Mutational analysis of an antibody Fv against an ACB domain-containing protein

The target is an ACB domain-containing protein, with the sequence: MSLDNRFQKVADEIRRLKTKPDDEDLLEIYGLYKQATMGDINRDRSLLSIEDLKGRAKWEAWHLMKGIKQDEAKEQYIYKAQKLIEEIGLK

The starting Fv, numbered sequentially along each chain, is: VH: QVQLQQSGAELVRAGSSVKMSCKASGYLSTLTIINWVKQRPGQGLEWIGYISLGGGVISYNEKFKGKTTLTVDRSSSTAYMQLRSLTSEDAAVYFCARGRLSISSYAGLIFDSWGQGTTLTVSS VL: DIQMTQTTSSLSASLGDRVTISCRASQDIYKFLNWYQQKPDGTVKLLIYYTSNLQSGVPSRFSGSGSGTDYSLTISNLEHEDIATYFCQQSLSLPYTFGGGTKLEIK

Predicted complex (target, then binder):
Amino acid sequence: MSLDNRFQKVADEIRRLKTKPDDEDLLEIYGLYKQATMGDINRDRSLLSIEDLKGRAKWEAWHLMKGIKQDEAKEQYIYKAQKLIEEIGLK
Amino acid sequence: QVQLQQSGAELVRAGSSVKMSCKASGYLSTLTIINWVKQRPGQGLEWIGYISLGGGVISYNEKFKGKTTLTVDRSSSTAYMQLRSLTSEDAAVYFCARGRLSISSYAGLIFDSWGQGTTLTVSS
Amino acid sequence: DIQMTQTTSSLSASLGDRVTISCRASQDIYKFLNWYQQKPDGTVKLLIYYTSNLQSGVPSRFSGSGSGTDYSLTISNLEHEDIATYFCQQSLSLPYTFGGGTKLEIK
């Protein structure tokens, strides 16, 4: 199975986790997904409302992935997603 | 449950350089961020900058940009800070601290685990 | 840069007292304010984040409040282990900045 197919498979599966992961795991998965699909962050932090705490955390999670190549981000995403699926289980 | 272990005390001659380390262990992720903080004797804390263990993303306090270089060895989960052209103003305790992100109602970078500190003494 | 001011550099109180440590920002920091404790041996730990959230493992006698530019840390029922220096820190924008610290001593 190609890297892209493995990536998409776990991306679909992560939606079916039995329970919600903790915030740090959610932010890591989000940042890796954005880096894998879009590459380096292309959004300006200053456009976010200061009170948008969730948006600011998501921005930081993607920003902190800067410089990771897209294929490497896909491999890291697959690894992390598979660990969460093993720990939590699917519906 | 991140633990940070810093390298030992340093006595270094003015004008030279020093490199100190901060080894992270425990529940690490690609979001693990190591911050560096300076504390001069009897004084407050100054944020120097951070580096991420995953992507090596760096941010410096402008005050320290010409003084410091932050690097990371991903394979050993160790962050490094080099200080150059040492003067008596650089004599301080230097801490590393893990930055944590939160997605719940209270976002922001939080320094929720601190190393034990590395004391730098500068001799003339 | 955002300046953080703790006007009280040192304070003494008795066991069982309630003390309040103040911190002021040079501009609105929208509750992006954290509190740290540094024990006499130099060790540092997080107490309070985002103004009022108690870090796991921190006794409930610690609390935080504030908004805008004015923030405070309150310690009720002072104990011997509370001998420390307390720092506020803004996390709204880079560079992150700390208050000068308030050293708490027990009479």

All structures and binding outcomes described here are computed predictions, not measurements.

The first step introduces H:S52Y, H:L101A and L:Y30R (H: and L: mark the binder's heavy and light chains; target residues have no prefix). Initially H:Ser52 grazes Leu64, H:Leu101 lies against Glu60 and Ala61, and L:Tyr30 meets Ile50. The predicted grip loosens greatly, so the starting design remains the reference, the best so far. H:Tyr52 reaches Leu64 and Met65, and L:Arg30 pairs with Glu51, but H:Ala101 only brushes Leu27 and H:Leu31 loses Leu27 and Ala61. Lost nonpolar packing probably outweighs the gains.

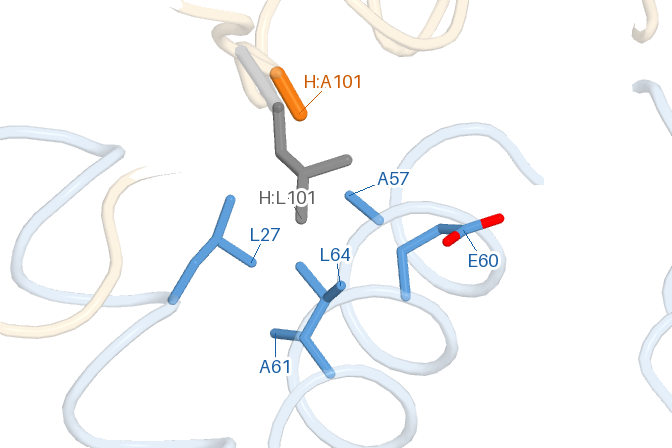
H:L101A near Leu27, Glu60 and Ala61, with the old side chain gray, the new one orange and target residues blue. Each close-up shows one of several predicted models, with close polar atoms joined by dashes; the text goes by what most predictions agree on, which may be fewer bonds.

The second step combines H:Y27G, H:S105A and L:Y50A. H:Tyr27 hydrogen-bonds to Asp25, H:Ser105 has no stable partner, and L:Tyr50 rests on Leu53. Modelled engagement persists about unchanged, and the reference stands. None of the replacements holds a contact, while H:Tyr106 settles on Arg56 and Ala57. The two lost tyrosines appear dispensable here, or their loss is compensated.

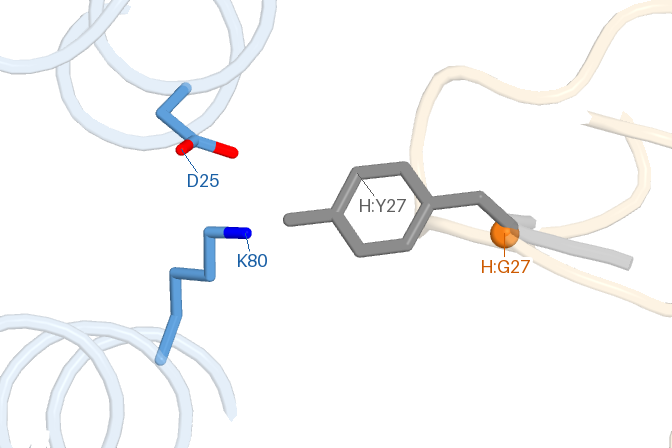
H:Y27G beside Asp25 and Lys80.

Next come H:L31W, H:S102R and H:S104W. H:Leu31 sits among Leu27, Glu28, Ala61, Leu64 and Met65, H:Ser102 skims the surface, and H:Ser104 makes a backbone hydrogen bond to Asp23. Predicted binding drops sharply. H:Trp31 gains Glu24 but loses Ala61, H:Arg102 adds little, and the Asp23 bond disappears, as does the H:Thr30 backbone bond to Glu28. Tryptophan may be too bulky for the leucine's site.

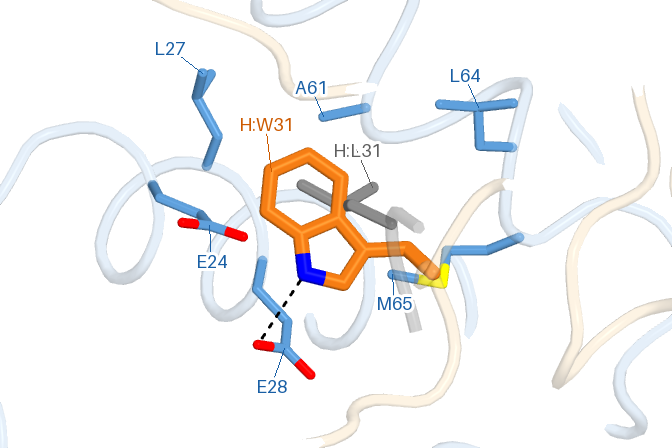
H:L31W among Leu27, Glu28, Ala61, Leu64 and Met65.

The fourth step makes H:S29A, H:A107S and L:Y50V. H:Ser29 lightly touches Glu24 and Glu28, H:Ala107 has no lasting contact, and L:Tyr50 meets Leu53. This sequence is predicted to bind about as tightly as the reference and is not retained. L:Val50 leaves Leu53, while H:Thr30 gains a hydrogen bond to Gln76, again suggesting that the light-chain tyrosine is replaceable.

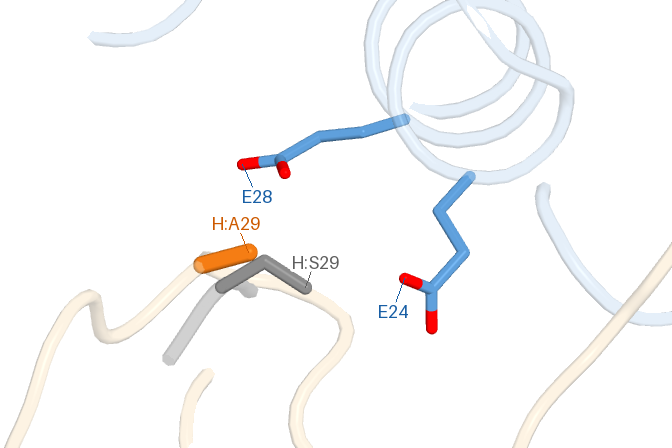
H:S29A beside Glu24 and Glu28.

In the fifth step, H:S52M, H:A107F and L:Y30R replace the serine near Leu64, the unengaged alanine and the tyrosine on Ile50. The computed verdict is impairment. H:Met52 covers Leu64, L:Arg30 adds a salt bridge to Glu51, and H:Phe107 reaches Leu53 as L:Phe32 loses it. The new ring may merely displace an existing contact.

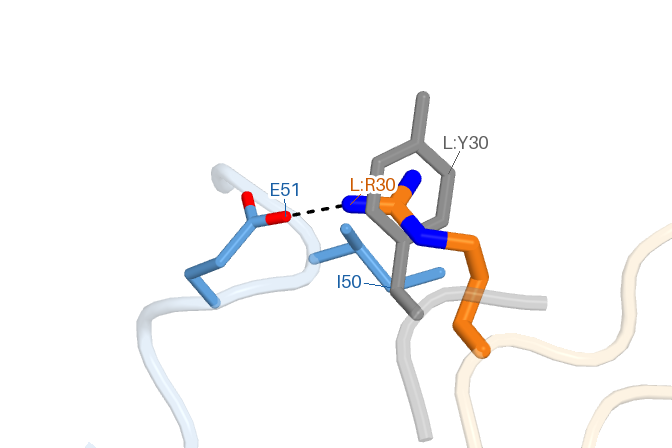
L:Y30R beside Ile50 and Glu51.

The sixth step brings H:I33T, H:S52A and H:G55S. H:Ile33 lies against Leu64, H:Ser52 grazes it, and H:Gly55, in CDR-H2, skirts Leu64, Lys66 and Ile68. Predicted binding moves upward, and all three mutations enter the reference. H:Thr33 and H:Ala52 keep their predecessors' contacts, while H:Ser55 hydrogen-bonds to the Leu64 backbone and nestles against Met65 and Ile68. A small hydroxyl side chain plausibly suits this exposed backbone, although its contribution is not isolated.

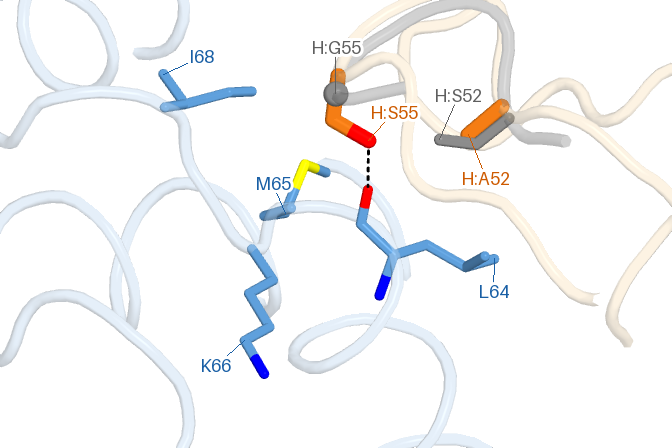
H:G55S and H:S52A near Leu64, Met65 and Ile68.

This reference then receives H:T32R, H:L101K and H:I103Y. H:Thr32 brushes Glu24; in CDR-H3, H:Leu101 contacts Leu27, Glu60 and Ala61, and H:Ile103 contacts Asp23, Leu26, Leu27 and Lys54. The modelled grip becomes much looser. H:Arg32 and H:Lys101 form salt bridges with Glu24 and Glu60, respectively, but the lysine gives up Leu27 and Ala61, and H:Tyr103 gives up Asp23 and Leu26. Exposed charge pairs seem a poor substitute for fitted aliphatic side chains.

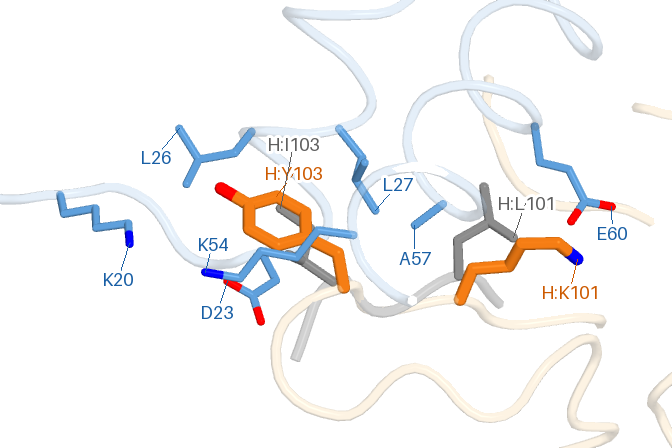
H:I103Y and H:L101K near Asp23, Leu27, Lys54 and Glu60.

The eighth step applies H:I103L, H:S105K and H:A107S. Of the old residues, only H:Ile103 steadily engages the target, around Asp23 and Leu27. Predicted engagement intensifies, and this variant becomes the reference. H:Leu103 keeps the backbone hydrogen bond to Asp23 and exchanges Leu26 for Lys58, H:Lys105 grazes Leu53, and H:Ser107 stays free. H:Tyr106 gains a hydrogen bond to Glu60, so the mutations may together seat the loop better.

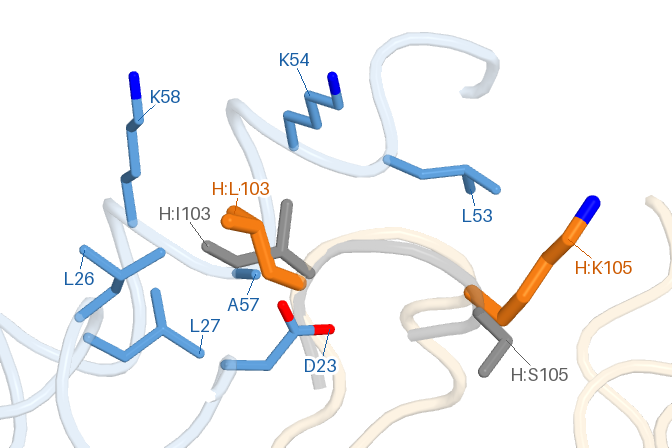
H:I103L and H:S105K near Asp23, Leu27, Leu53 and Lys58.

The ninth step tests H:T33D, H:R98I and H:S102R. H:Thr33 rests on Leu64, H:Arg98 forms a salt bridge with Glu24, and H:Ser102 skims Asp23, Leu27 and Ala57. Computed binding falls steeply. The variant cannot be placed reliably on the target, so contacts offer no explanation, though removing a salt bridge and setting a charge beside Leu64 could both be costly.

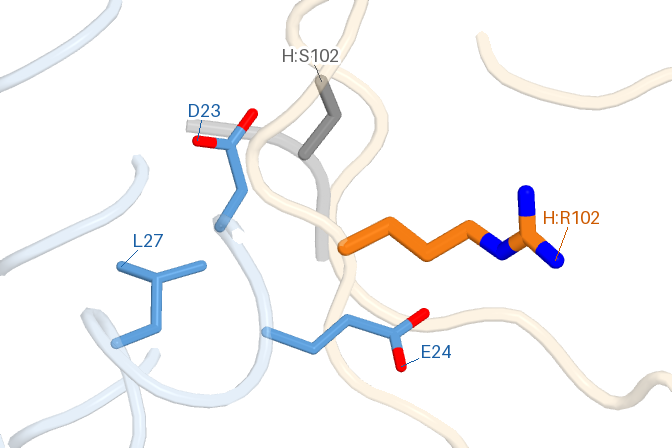
H:S102R near Asp23, Glu24 and Leu27.

H:S29E, H:V57F and L:L92A follow. H:Ser29 touches Glu28, H:Val57 touches Lys66, and L:Leu92 makes a backbone hydrogen bond to Arg45. The sequence is expected to bind far more loosely. H:Phe57 adds His63, but L:Ala92 loses the Arg45 bond and H:Glu29 lies close to Glu24. Repulsion between these acids may explain why neighbouring H:Tyr27 and H:Thr30 lose hydrogen bonds.

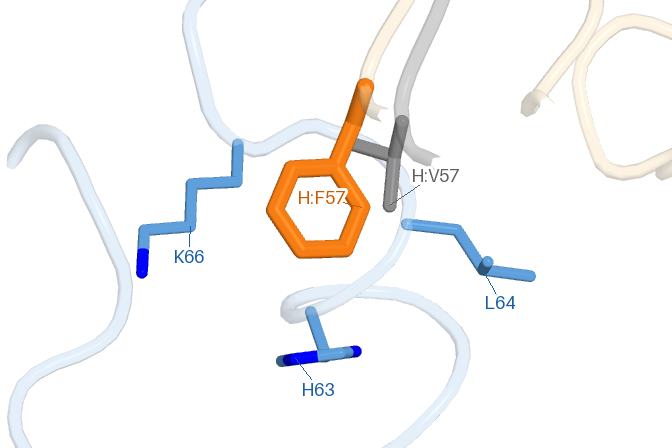
H:V57F near His63, Leu64 and Lys66.

The eleventh step introduces H:S55G, H:S104E and H:L109N. H:Ser55 bonds to the Leu64 backbone, H:Ser104 brushes Asp23 and Leu53, and H:Leu109 brushes Glu60 and Leu64. The predicted verdict is severe impairment. All three replacements make only glancing contacts. Loss of the serine's bond and packing is a likely contributor, and H:Glu104 may be unwelcome near Asp23.

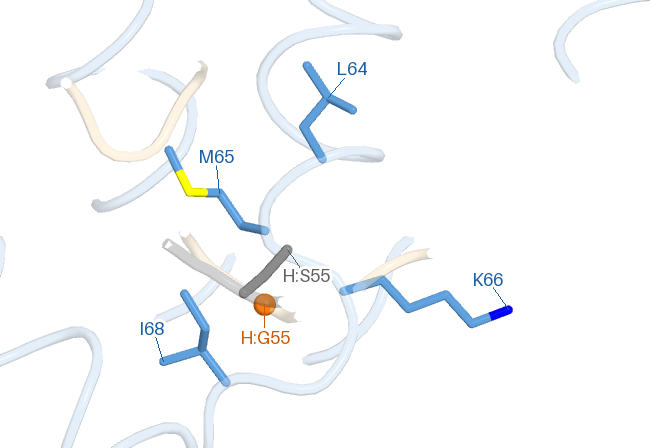
H:S55G beside Leu64, Met65 and Ile68.

In the twelfth step, H:S55G accompanies H:L103A and H:Y106L. Besides the serine at Leu64, these replace the leucine on Asp23, Leu27, Lys54 and Lys58, and the tyrosine that covers Leu53, Arg56 and Ala57 and bonds to Glu60. Modelled binding moves far below the reference. Each smaller residue scarcely reaches the target, suggesting that CDR-H2 and CDR-H3 both lose their footing.

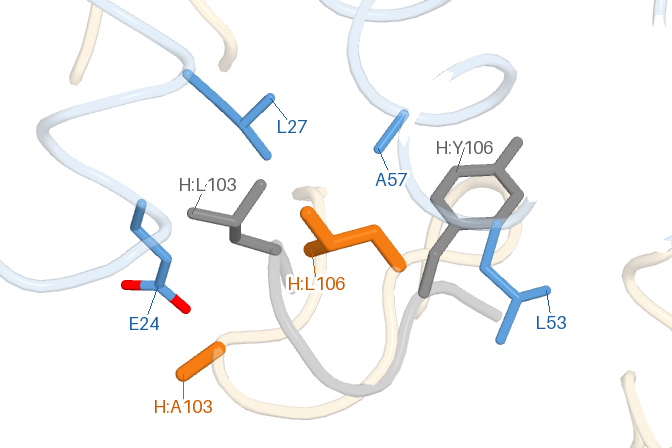
H:L103A and H:Y106L near Leu27, Leu53 and Ala57, with the old binder laid onto the new pose.

The binder is next altered by H:T30R, H:S55G and H:L103A. H:Thr30 hydrogen-bonds to Glu28 and touches Met65; the other two sit as just described. The predicted grip loosens. H:Gly55 and H:Ala103 again make faint contact, while H:Arg30 keeps the backbone bond to Glu28 and adds a hydrogen bond to Gln76. The loss is milder than in the preceding step, perhaps because H:Tyr106 remains or because the arginine compensates.

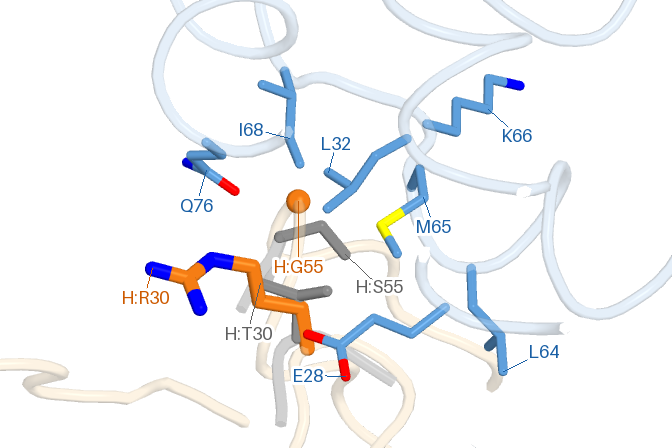
H:T30R and H:S55G near Glu28, Leu64, Met65 and Gln76.

The fourteenth step combines H:Y27S, H:R100S and L:Y30F. H:Tyr27 hydrogen-bonds to Asp25 and Lys80, H:Arg100 lies along Glu24, and L:Tyr30 meets Ile50. Computed engagement wanes markedly. L:Phe30 retains Ile50, but H:Ser27 disengages, H:Ser100 hardly reaches Glu24, and H:Tyr106 loses its Glu60 bond. Since removing H:Tyr27 is tolerated in the second step, the cost may lie in CDR-H3 or depend on the newer background.

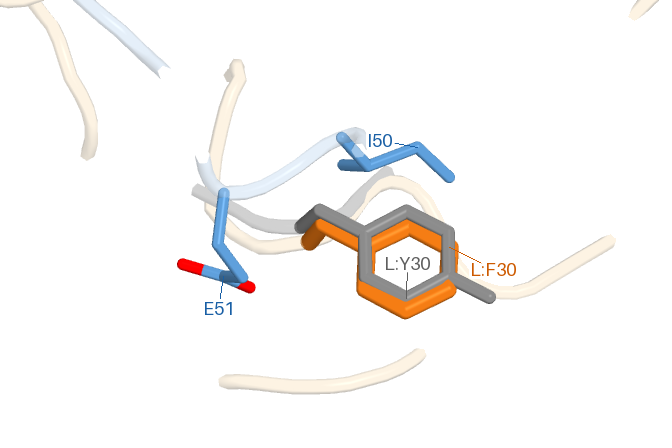
L:Y30F beside Ile50 and Glu51.

The fifteenth step makes H:S55A, H:L109Y and L:Y50L, replacing the serine bonded to Leu64, the leucine near Glu60 and Leu64, and the tyrosine on Leu53. The modelled verdict is a large impairment. H:Ala55 keeps Met65 and Ile68 without the hydrogen bond, H:Tyr109 presses on Glu60 and Leu64, and L:Leu50 only grazes Leu53. H:Tyr106 leaves Arg56 and Ala57, so either the missing hydroxyl or crowding of CDR-H3 could be responsible.

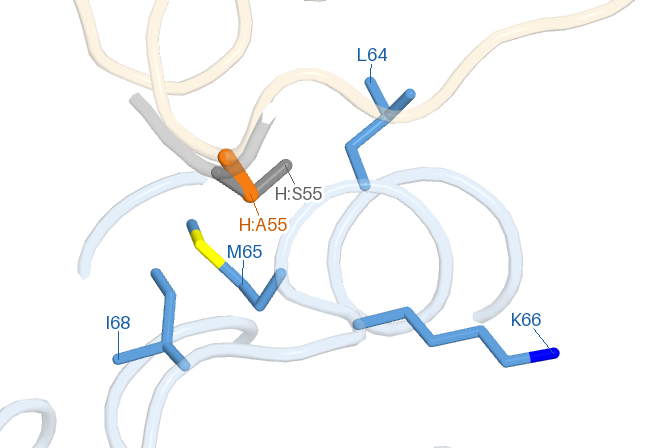
H:S55A beside Leu64, Met65 and Ile68.

The sixteenth step brings H:Y27W, H:L101K and H:L103K. The tyrosine bonds to Asp25 and Lys80, and both leucines contact Leu27 and nearby helical residues. Predicted binding moves sharply downward. H:Trp27 loses the hydrogen bonds, H:Lys101 pairs with Glu60 but leaves Ala61, and H:Lys103 trades its packing for a salt bridge with Asp22. Once more, charge pairing appears not to repay lost hydrophobic contact.

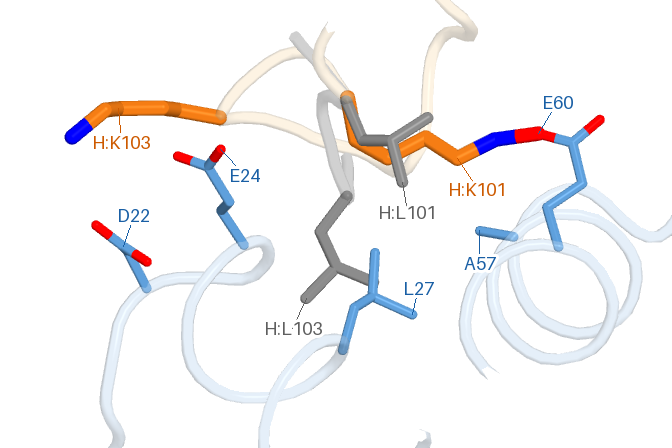
H:L103K and H:L101K near Asp22, Leu27 and Glu60, with the old binder laid onto the new pose.

The best design is therefore the reference from the eighth step, carrying H:I33T, H:S52A, H:G55S, H:I103L, H:S105K and H:A107S. It is predicted to bind far better than the start, with a confidently modelled interface.

Its sequence is: VH: QVQLQQSGAELVRAGSSVKMSCKASGYLSTLTTINWVKQRPGQGLEWIGYIALGSGVISYNEKFKGKTTLTVDRSSSTAYMQLRSLTSEDAAVYFCARGRLSLSKYSGLIFDSWGQGTTLTVSS VL: DIQMTQTTSSLSASLGDRVTISCRASQDIYKFLNWYQQKPDGTVKLLIYYTSNLQSGVPSRFSGSGSGTDYSLTISNLEHEDIATYFCQQSLSLPYTFGGGTKLEIK

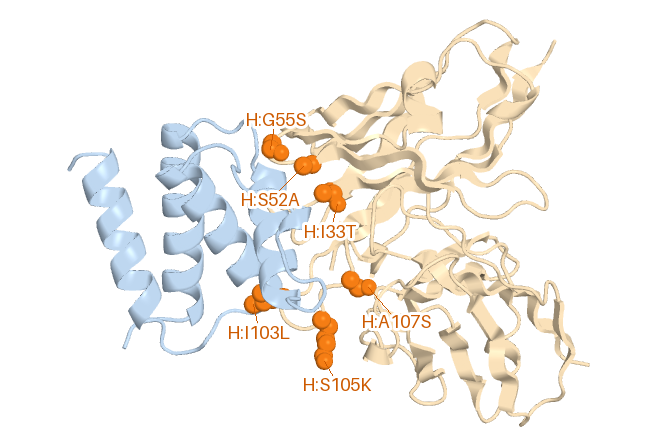
The final complex, with the target pale blue, the binder pale orange and side chains that differ from the start as orange spheres.

The predictions favor a binder that covers the target's nonpolar helical surface, formed by Leu27, Ala61, Leu64 and Met65, with medium-sized aliphatic side chains: H:Leu31, H:Leu101 and H:Leu103. Around these they favor a small hydrogen-bonding residue, H:Ser55, at the Leu64 backbone, and an aromatic one, H:Tyr106, across Leu53, Arg56 and Ala57 with a bond to Glu60. The acidic edge is met by H:Thr30 at Glu28 and by H:Arg98 and H:Arg100 at Glu24. H:105 and, in the starting background, L:50 appear more permissive.

Because the mutations always come in groups, these preferences are inferences. The predictions disfavor variants that shrink or charge H:101 or H:103, strip the hydroxyl from H:55, put bulky residues at H:31 or H:52, or bring acids near Asp23 and Glu24. They also disfavor new salt bridges gained at the expense of the central packing.